Student: One arginine stands out at this site, reaching from a target loop toward two of the binder's helices. The target is a Streptomyces mycothiol-dependent enzyme of the maleylpyruvate isomerase family.

Target sequence: MRIAEHIDALETAGRALAGAAEAAGPDAEVPTCPGWRVRDLLRHTTMVHRWVTGLVVEGSGEYRPEAGEPDLDGAPLLAHYREGHAALVAALRAAPETLDAWTFLPAPSPLAFWARRQAHETTVHRVDAESALSGGPGPVGAALAADGVDELLAGFHARDRSRVRTELPRTQRLRATDTGDVWTVRLSAAPP

Starting minibinder: SNIIFKSFLRYFISFFYHYAKNIEVESDDEEDLEKELEKMIEKFIKKLFSSSEDNSIDDYIDLAIVVFLYVVISKKLEKPEKKLSSILNQ

The two are predicted to dock like this:
Amino acid sequence: MRIAEHIDALETAGRALAGAAEAAGPDAEVPTCPGWRVRDLLRHTTMVHRWVTGLVVEGSGEYRPEAGEPDLDGAPLLAHYREGHAALVAALRAAPETLDAWTFLPAPSPLAFWARRQAHETTVHRVDAESALSGGPGPVGAALAADGVDELLAGFHARDRSRVRTELPRTQRLRATDTGDVWTVRLSAAPP
Amino acid sequence: SNIIFKSFLRYFISFFYHYAKNIEVESDDEEDLEKELEKMIEKFIKKLFSSSEDNSIDDYIDLAIVVFLYVVISKKLEKPEKKLSSILNQ
């Protein structure tokens, strides 16, 4: 998927998250996040969005920690979330292709990394919010789901510092039955 | 603090249930691999929650990879998901 497609997915997912959170109410339990209510999901997600916005806007290439969760609830919390989500989308769309931002995985660029990372994180939390509704979550589109698996296997897994090792060589072939995408995962005593 | 890094665990749990629905796996010695992955999960969880120091992002990534592979192989072997939940709640 291209950067613009990831940002569009982030925009769509974050709006659907807000709609589900509003419909469920702040006290609703989130079944897919044990111990969380909708207020906790909103607080967490807006903290992450605002953290990434800070990294993108500063453009220094340095890590900076998040500012923590907002001390808000109800309608003020939801409005704060909507503002933070919109600001992240705008920041990613306005960022130059030469953006220098801190990242924690290899990617074609820092902008490509954060657009992809936030599309998937926000989509997962969209599903979490919708799980609090009696109708349950809407689907993750097949192409977006396959991109998320690729981020995991080709981005997160493929690292020299990985300690995911097996004593004997083991090969897994994973296939997405809906898209036909295939990943070969080789585990051994050596780095993946 | 590690609030952002601990939040990756919650992301990956939800990710596995929703993104991995249509993932099928073929592997050599699937029962033995499943057991080896389970031992790695227990080892990585002990490291993450027994340390008084901040963990690196690699610690969370390593756990997420092993959990993903475990979930996919366990689904093929038709094992109940309650075992993963029990491990993560220790």

Tutor: That is the target's Arg163. Every structure and binding verdict here is computed, not measured. Replacements are always in the binder, and the residues they contact are the target's.

Student: Phe12 in helix 1 touches Leu152 and Phe156, while Tyr19 lies in a pocket, hydrogen-bonding to His120. Phe12Lys/Tyr19Phe would impair recognition of the target. True?

Tutor: Not true; predicted recognition stays steady. Lys12 has no lasting contact, while Phe19 loses the hydrogen bond but meets Val140, Ala145 and Val149. The ring may matter more than its hydroxyl. The starting design remains the parent sequence.

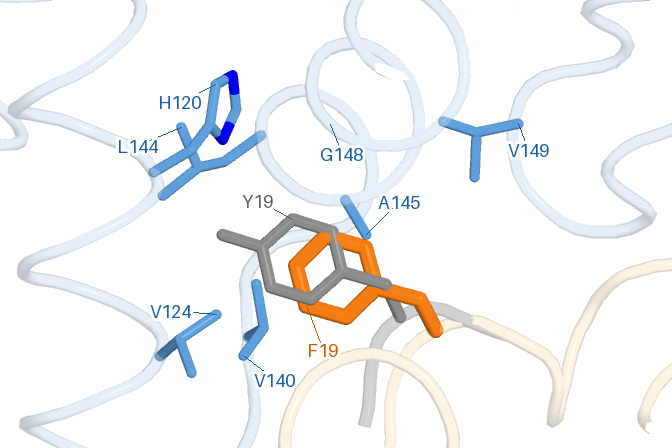
Tyr19Phe near His120, Val140 and Ala145, with the old side chain gray, the new one orange and target residues blue. The close-ups each come from a single predicted structure, whose polar contacts are dashed; some don't hold up in repeat predictions, and the text doesn't count them.

Student: Loop residue Asp28 grazes Arg170 and Thr171. In helix 3, Asp58 forms salt bridges with Arg159 and Arg161, and Phe68 touches Leu152, Leu153 and Leu174. Does Asp28Leu/Asp58Lys/Phe68Pro enhance binding?

Tutor: No, it greatly reduces predicted binding. The salt bridges vanish and Pro68 hardly reaches Leu152. Lysine among arginines and proline within a helix are both plausible causes.

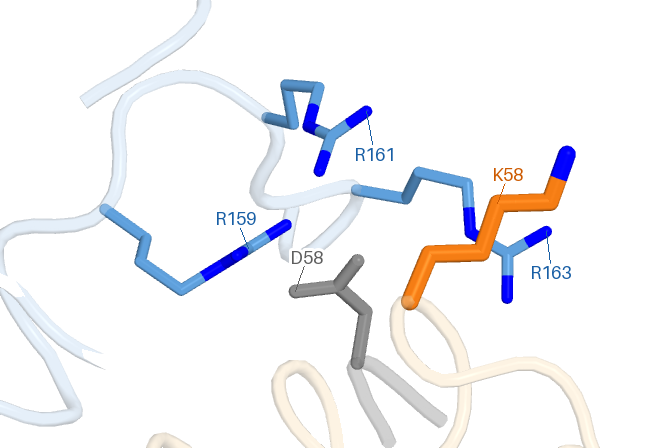
Asp58Lys beside Arg159, Arg161 and Arg163.

Student: In helix 1, Ser7 brushes His44 and Phe8 rests against Phe104. Is the binder improved by Ser7Gly/Phe8Tyr?

Tutor: It appears so in the model, and this becomes the parent sequence. Both positions keep their partners, while the binder's Ile3 gains Glu69 and its Ile4 gains Val48. Perhaps the helix settles closer, though neither replacement can be credited alone.

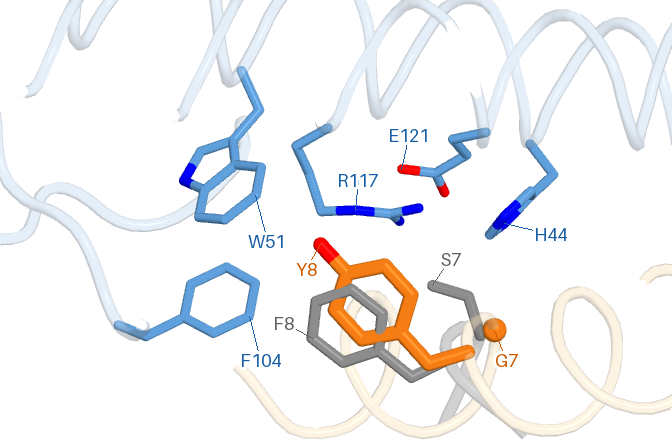
Ser7Gly and Phe8Tyr with His44 and Phe104.

Student: Phe44 in helix 2 touches Arg163; Ile65 in helix 3 touches Leu152, Phe156, His157 and Val164. With Phe44Trp/Ile65Thr, would the complex be more or less stable?

Tutor: Less stable, by prediction. Trp44 adds Val164, but Thr65 keeps only His157. A small polar side chain probably suits this largely hydrophobic patch poorly.

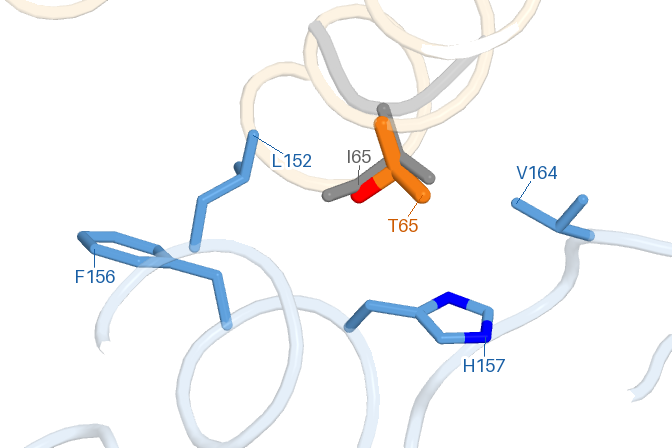
Ile65Thr among Leu152, Phe156, His157 and Val164.

Student: Ser1, at the binder's tip, hydrogen-bonds to Tyr63 and Glu66. In the model, does Ser1Tyr/Ile65Val tighten or loosen the complex?

Tutor: It loosens it. Tyr1 leans on Tyr63 without those bonds, and Val65 retains only His157 and Val164. Either loss could be responsible.

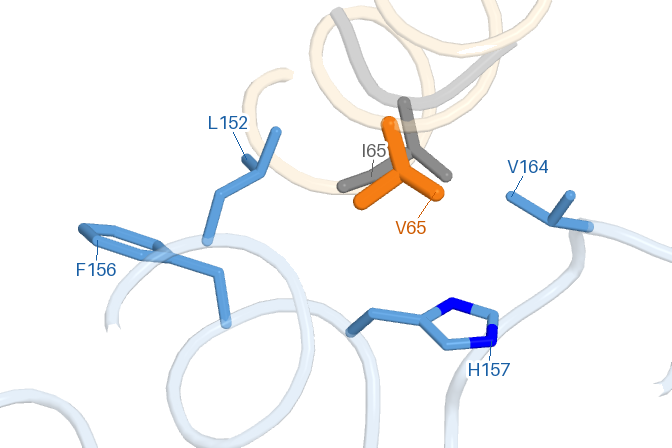
Ile65Val with Leu152, Phe156, His157 and Val164.

Student: Asn22 and Ser27 flank the binder's strand. Asn22 hydrogen-bonds to Thr177 and Asp178; Ser27 bonds to Thr171's backbone and touches Gln172. Asn22Gln/Ser27His would impair recognition. True?

Tutor: True, predicted recognition is badly impaired. Gln22 keeps the backbone bonds to Thr177 but loses Asp178, and His27 finds no stable partner. Short polar side chains seem to fit these strand ends better.

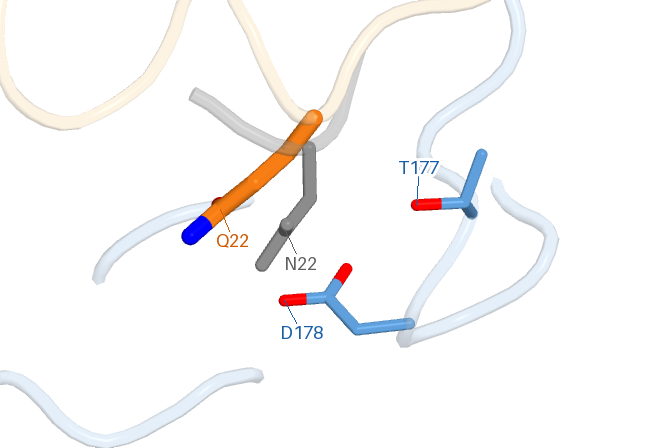
Asn22Gln beside Thr177 and Asp178.

Student: In helix 3, Asp59 now only skims Arg163, and Ile61 contacts Phe156 and Arg159. Does Asp59Glu/Ile61Thr enhance binding?

Tutor: No, it reduces modelled binding. Glu59 makes no regular contact, and Thr61 loses Phe156, as does the binder's Phe12. Uncovering that aromatic ring is a likely cost.

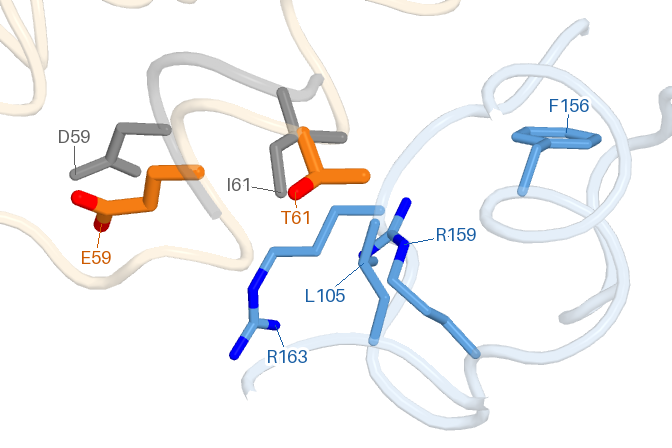
Asp59Glu and Ile61Thr near Phe156, Arg159 and Arg163.

Student: Tyr19 has its pocket by His120. Asp62 in helix 3 forms a salt bridge with Arg159, bonds to Arg163's backbone and touches Ser162 and Val164. Is the binder improved by Tyr19His/Asp62Tyr?

Tutor: It appears not; predicted binding worsens sharply. His19 keeps only Val140 and Ala145, and Tyr62 lies against Arg163 and Val164 without either polar link. Since the candidate with Phe19 tolerates losing His120, I suspect poorer pocket filling, the missing charge, or both.

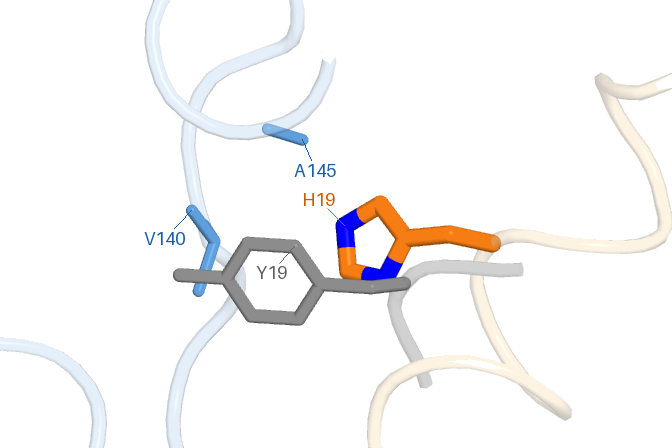
Tyr19His with Val140 and Ala145, the old binder overlaid on the new pose.

Student: Take Asn22, bonded to Thr177 and Asp178, and Ile65, on the patch around Phe156. Would Asn22Tyr/Ile65Leu make the complex more or less stable?

Tutor: Less stable, as computed. Tyr22 keeps its backbone bonds but loses Asp178, and Leu65 touches only His157. Leucine is as hydrophobic as isoleucine, so shape may matter at 65.

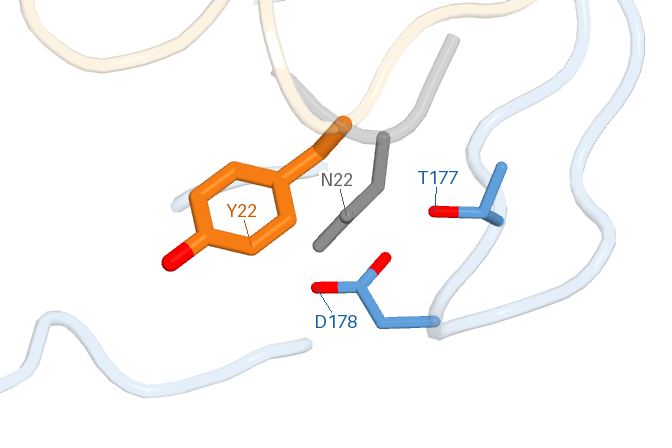
Asn22Tyr next to Thr177 and Asp178.

Student: Tyr8 contacts Phe104, and Val25 in the strand contacts Gln172 and Leu174. Does Tyr8Lys/Val25Arg tighten or loosen the modelled complex?

Tutor: It loosens it considerably. Lys8 leaves Phe104 and scarcely reaches Glu121, Arg25 keeps only Leu174, and the binder's Phe12 loses both partners. Positive charges probably substitute poorly for these packing side chains.

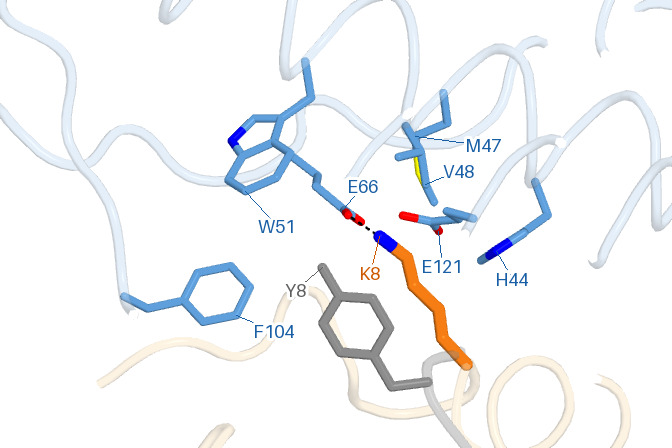
Tyr8Lys near Phe104 and Glu121.

Student: Ile4 in helix 1 touches Met47, Val48, Trp51 and Glu66, and Asp62 pairs with Arg159. Ile4Leu/Asp62Asn would impair recognition. True?

Tutor: True, recognition is predicted to suffer severely. Leu4 loses Met47 and Val48. Asn62 keeps the bond to Arg163's backbone but forms no salt bridge. Asparagine is nearly aspartate's shape, which points to charge, although Leu4 may share the blame.

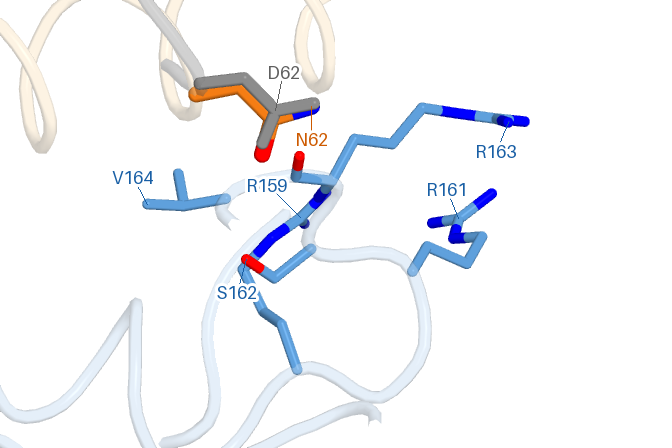
Asp62Asn with Arg159, Ser162 and Arg163.

Student: Besides Ile4 by Trp51, there is Ile13 in helix 1, with no persistent contact, and Ile57 in helix 3, against Phe104. Does Ile4Lys/Ile13Phe/Ile57Met enhance binding?

Tutor: No, expected binding falls. Phe13 remains unengaged and Met57 keeps Phe104, while Lys4 loses Met47 and Val48. That lost hydrophobic contact is the likeliest explanation.

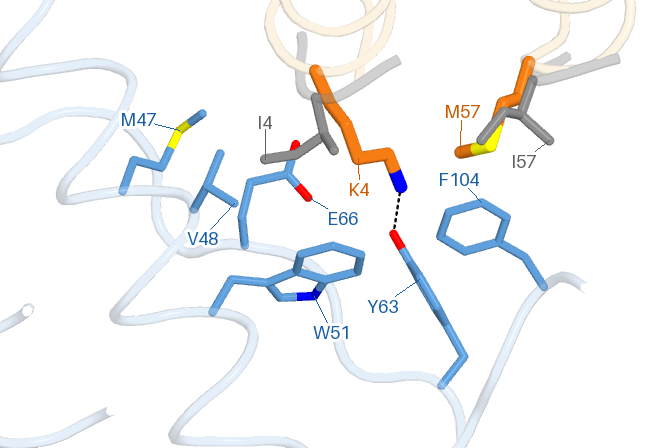
Ile4Lys and Ile57Met with Met47, Val48, Trp51 and Phe104.

Student: His18 in helix 1 touches Val127, and Leu69 in helix 3 touches Leu187. Is the binder improved by His18Leu/Leu69Phe?

Tutor: The predictions say so, making this the parent sequence. Leu18 stays on Val127, while Phe69 reaches Leu153, His157, Gln172 and Val185 as well as Leu187. The ring seems to fill spare room, though leucine may also suit its valine partner better.

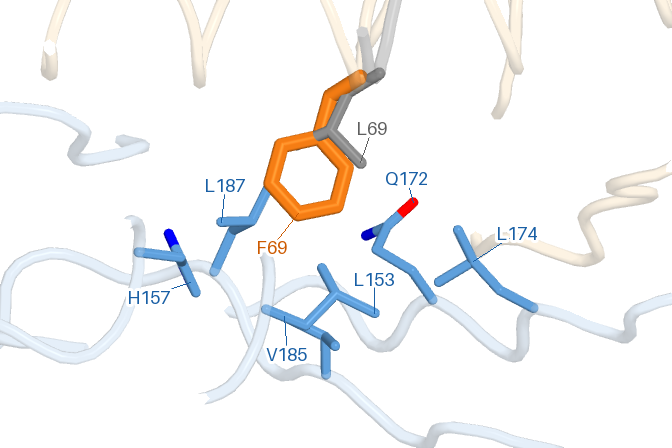
Leu69Phe among Leu153, His157, Gln172, Val185 and Leu187.

Student: Lys47 in helix 2 lies against the like-charged Arg163, Ile65 covers the Phe156 patch, and Phe69 sits by His157. With Lys47Arg/Ile65Val/Phe69Tyr, is the complex more or less stable?

Tutor: More stable in the model, so all three enter the parent sequence. Arg47 still abuts Arg163, and Val65 loses only Leu152. Tyr69 hydrogen-bonds to His157 and trades Gln172 for Val164, which may explain the gain. Val65 also appears in a weaker candidate, so its effect may depend on its neighbors.

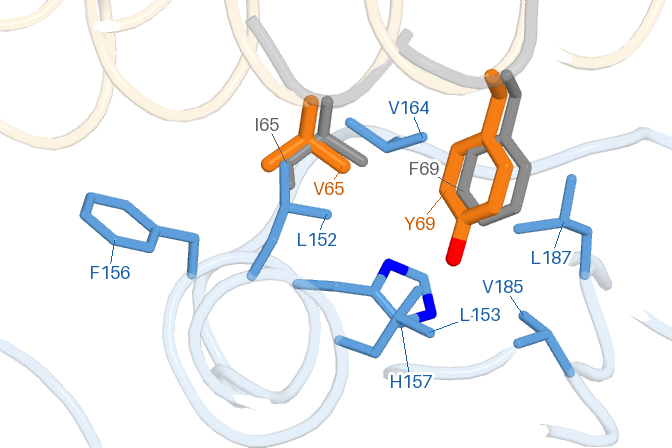
Phe69Tyr and Ile65Val around Phe156, His157 and Val164.

Student: Ile4 rests by Trp51, Arg10 in helix 1 touches Cys33 and Trp36, and Tyr69 bonds to His157. Does Ile4Lys/Arg10Ile/Tyr69Phe tighten or loosen the modelled complex?

Tutor: It loosens it markedly. Lys4 and Ile10 have no steady contacts, and the binder's Ser1 loses its hydrogen bonds. Phe69 gives up Val164 and the bond to His157, but it serves well in an earlier parent sequence, so detachment of helix 1's tip may matter more.

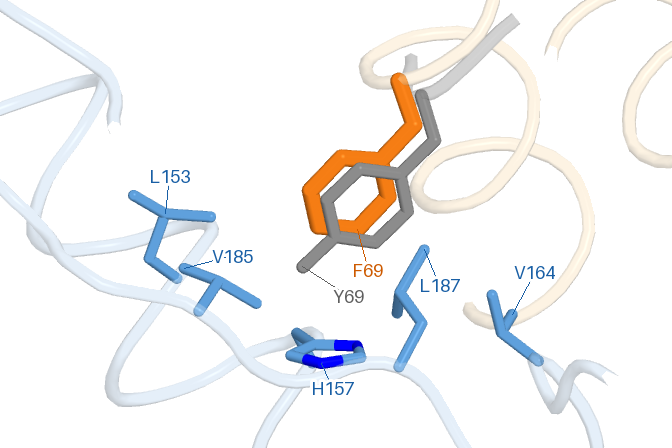
Tyr69Phe with Leu153, His157, Val164, Val185 and Leu187.

Student: Leu33 in helix 2 contacts Arg170 and Gln172, and Ile4 still has Met47, Val48, Trp51 and Glu66. Ile4Lys/Leu33Tyr would impair recognition. True?

Tutor: True, predicted recognition is impaired. Yet Lys4 gains a salt bridge with Glu66 and a hydrogen bond to Tyr63, while Tyr33 bonds to Gln172 and reaches Leu187. Apparently these do not repay losing Met47, Val48 and the backbone bonds of the binder's Ser1.

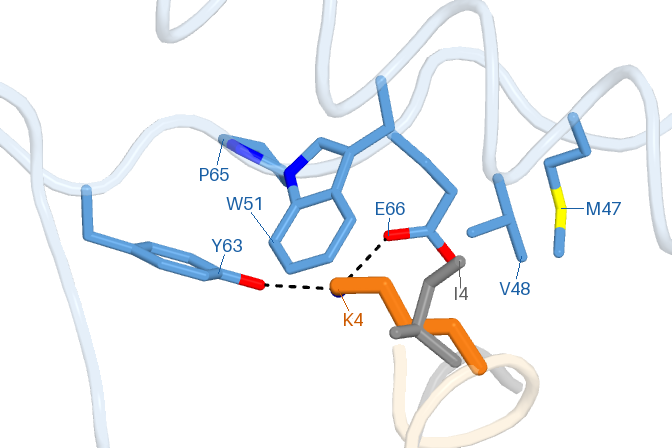
Ile4Lys near Met47, Val48, Trp51, Tyr63 and Glu66.

Student: Which design is best overall?

Tutor: The one carrying Ser7Gly/Phe8Tyr/His18Leu/Lys47Arg/Ile65Val/Leu69Tyr. It is predicted to bind far better than the start, with a confidently modelled interface.

Final sequence: SNIIFKGYLRYFISFFYLYAKNIEVESDDEEDLEKELEKMIEKFIKRLFSSSEDNSIDDYIDLAVVVFYYVVISKKLEKPEKKLSSILNQ

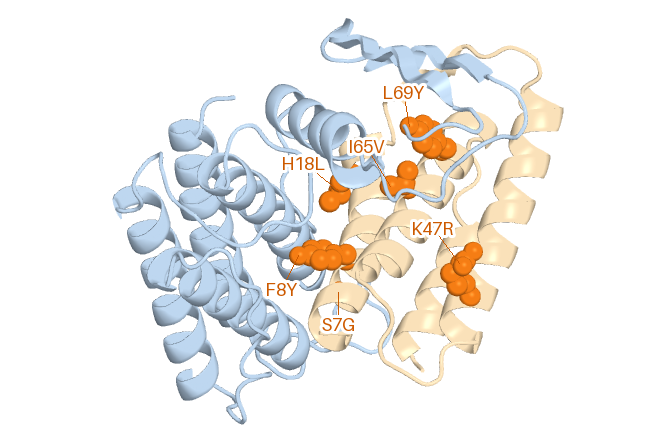
The final complex, target pale blue and binder pale orange, with side chains that differ from the start as orange spheres.

Student: What does this target want from a binder?

Tutor: In helix 1, the predictions favor isoleucine at 4 against Met47 and Val48, an aromatic at 8 against Phe104, and a large ring at 19. Binder positions 22 to 26 run along the target's strand, with short polar residues at 22 and 27. Helix 3 does best with aspartates at 58 and 62 facing the arginine loop, branched hydrophobic residues at 61 and 65, phenylalanine at 68, and an aromatic at 69, with tyrosine able to bond to His157.

Because replacements come in groups, individual effects remain inferences. Still, the predictions argue against removing those negative charges, putting proline in helix 3, enlarging the residues flanking the strand, or placing lysine or threonine on the hydrophobic contacts at 4, 8, 61 and 65.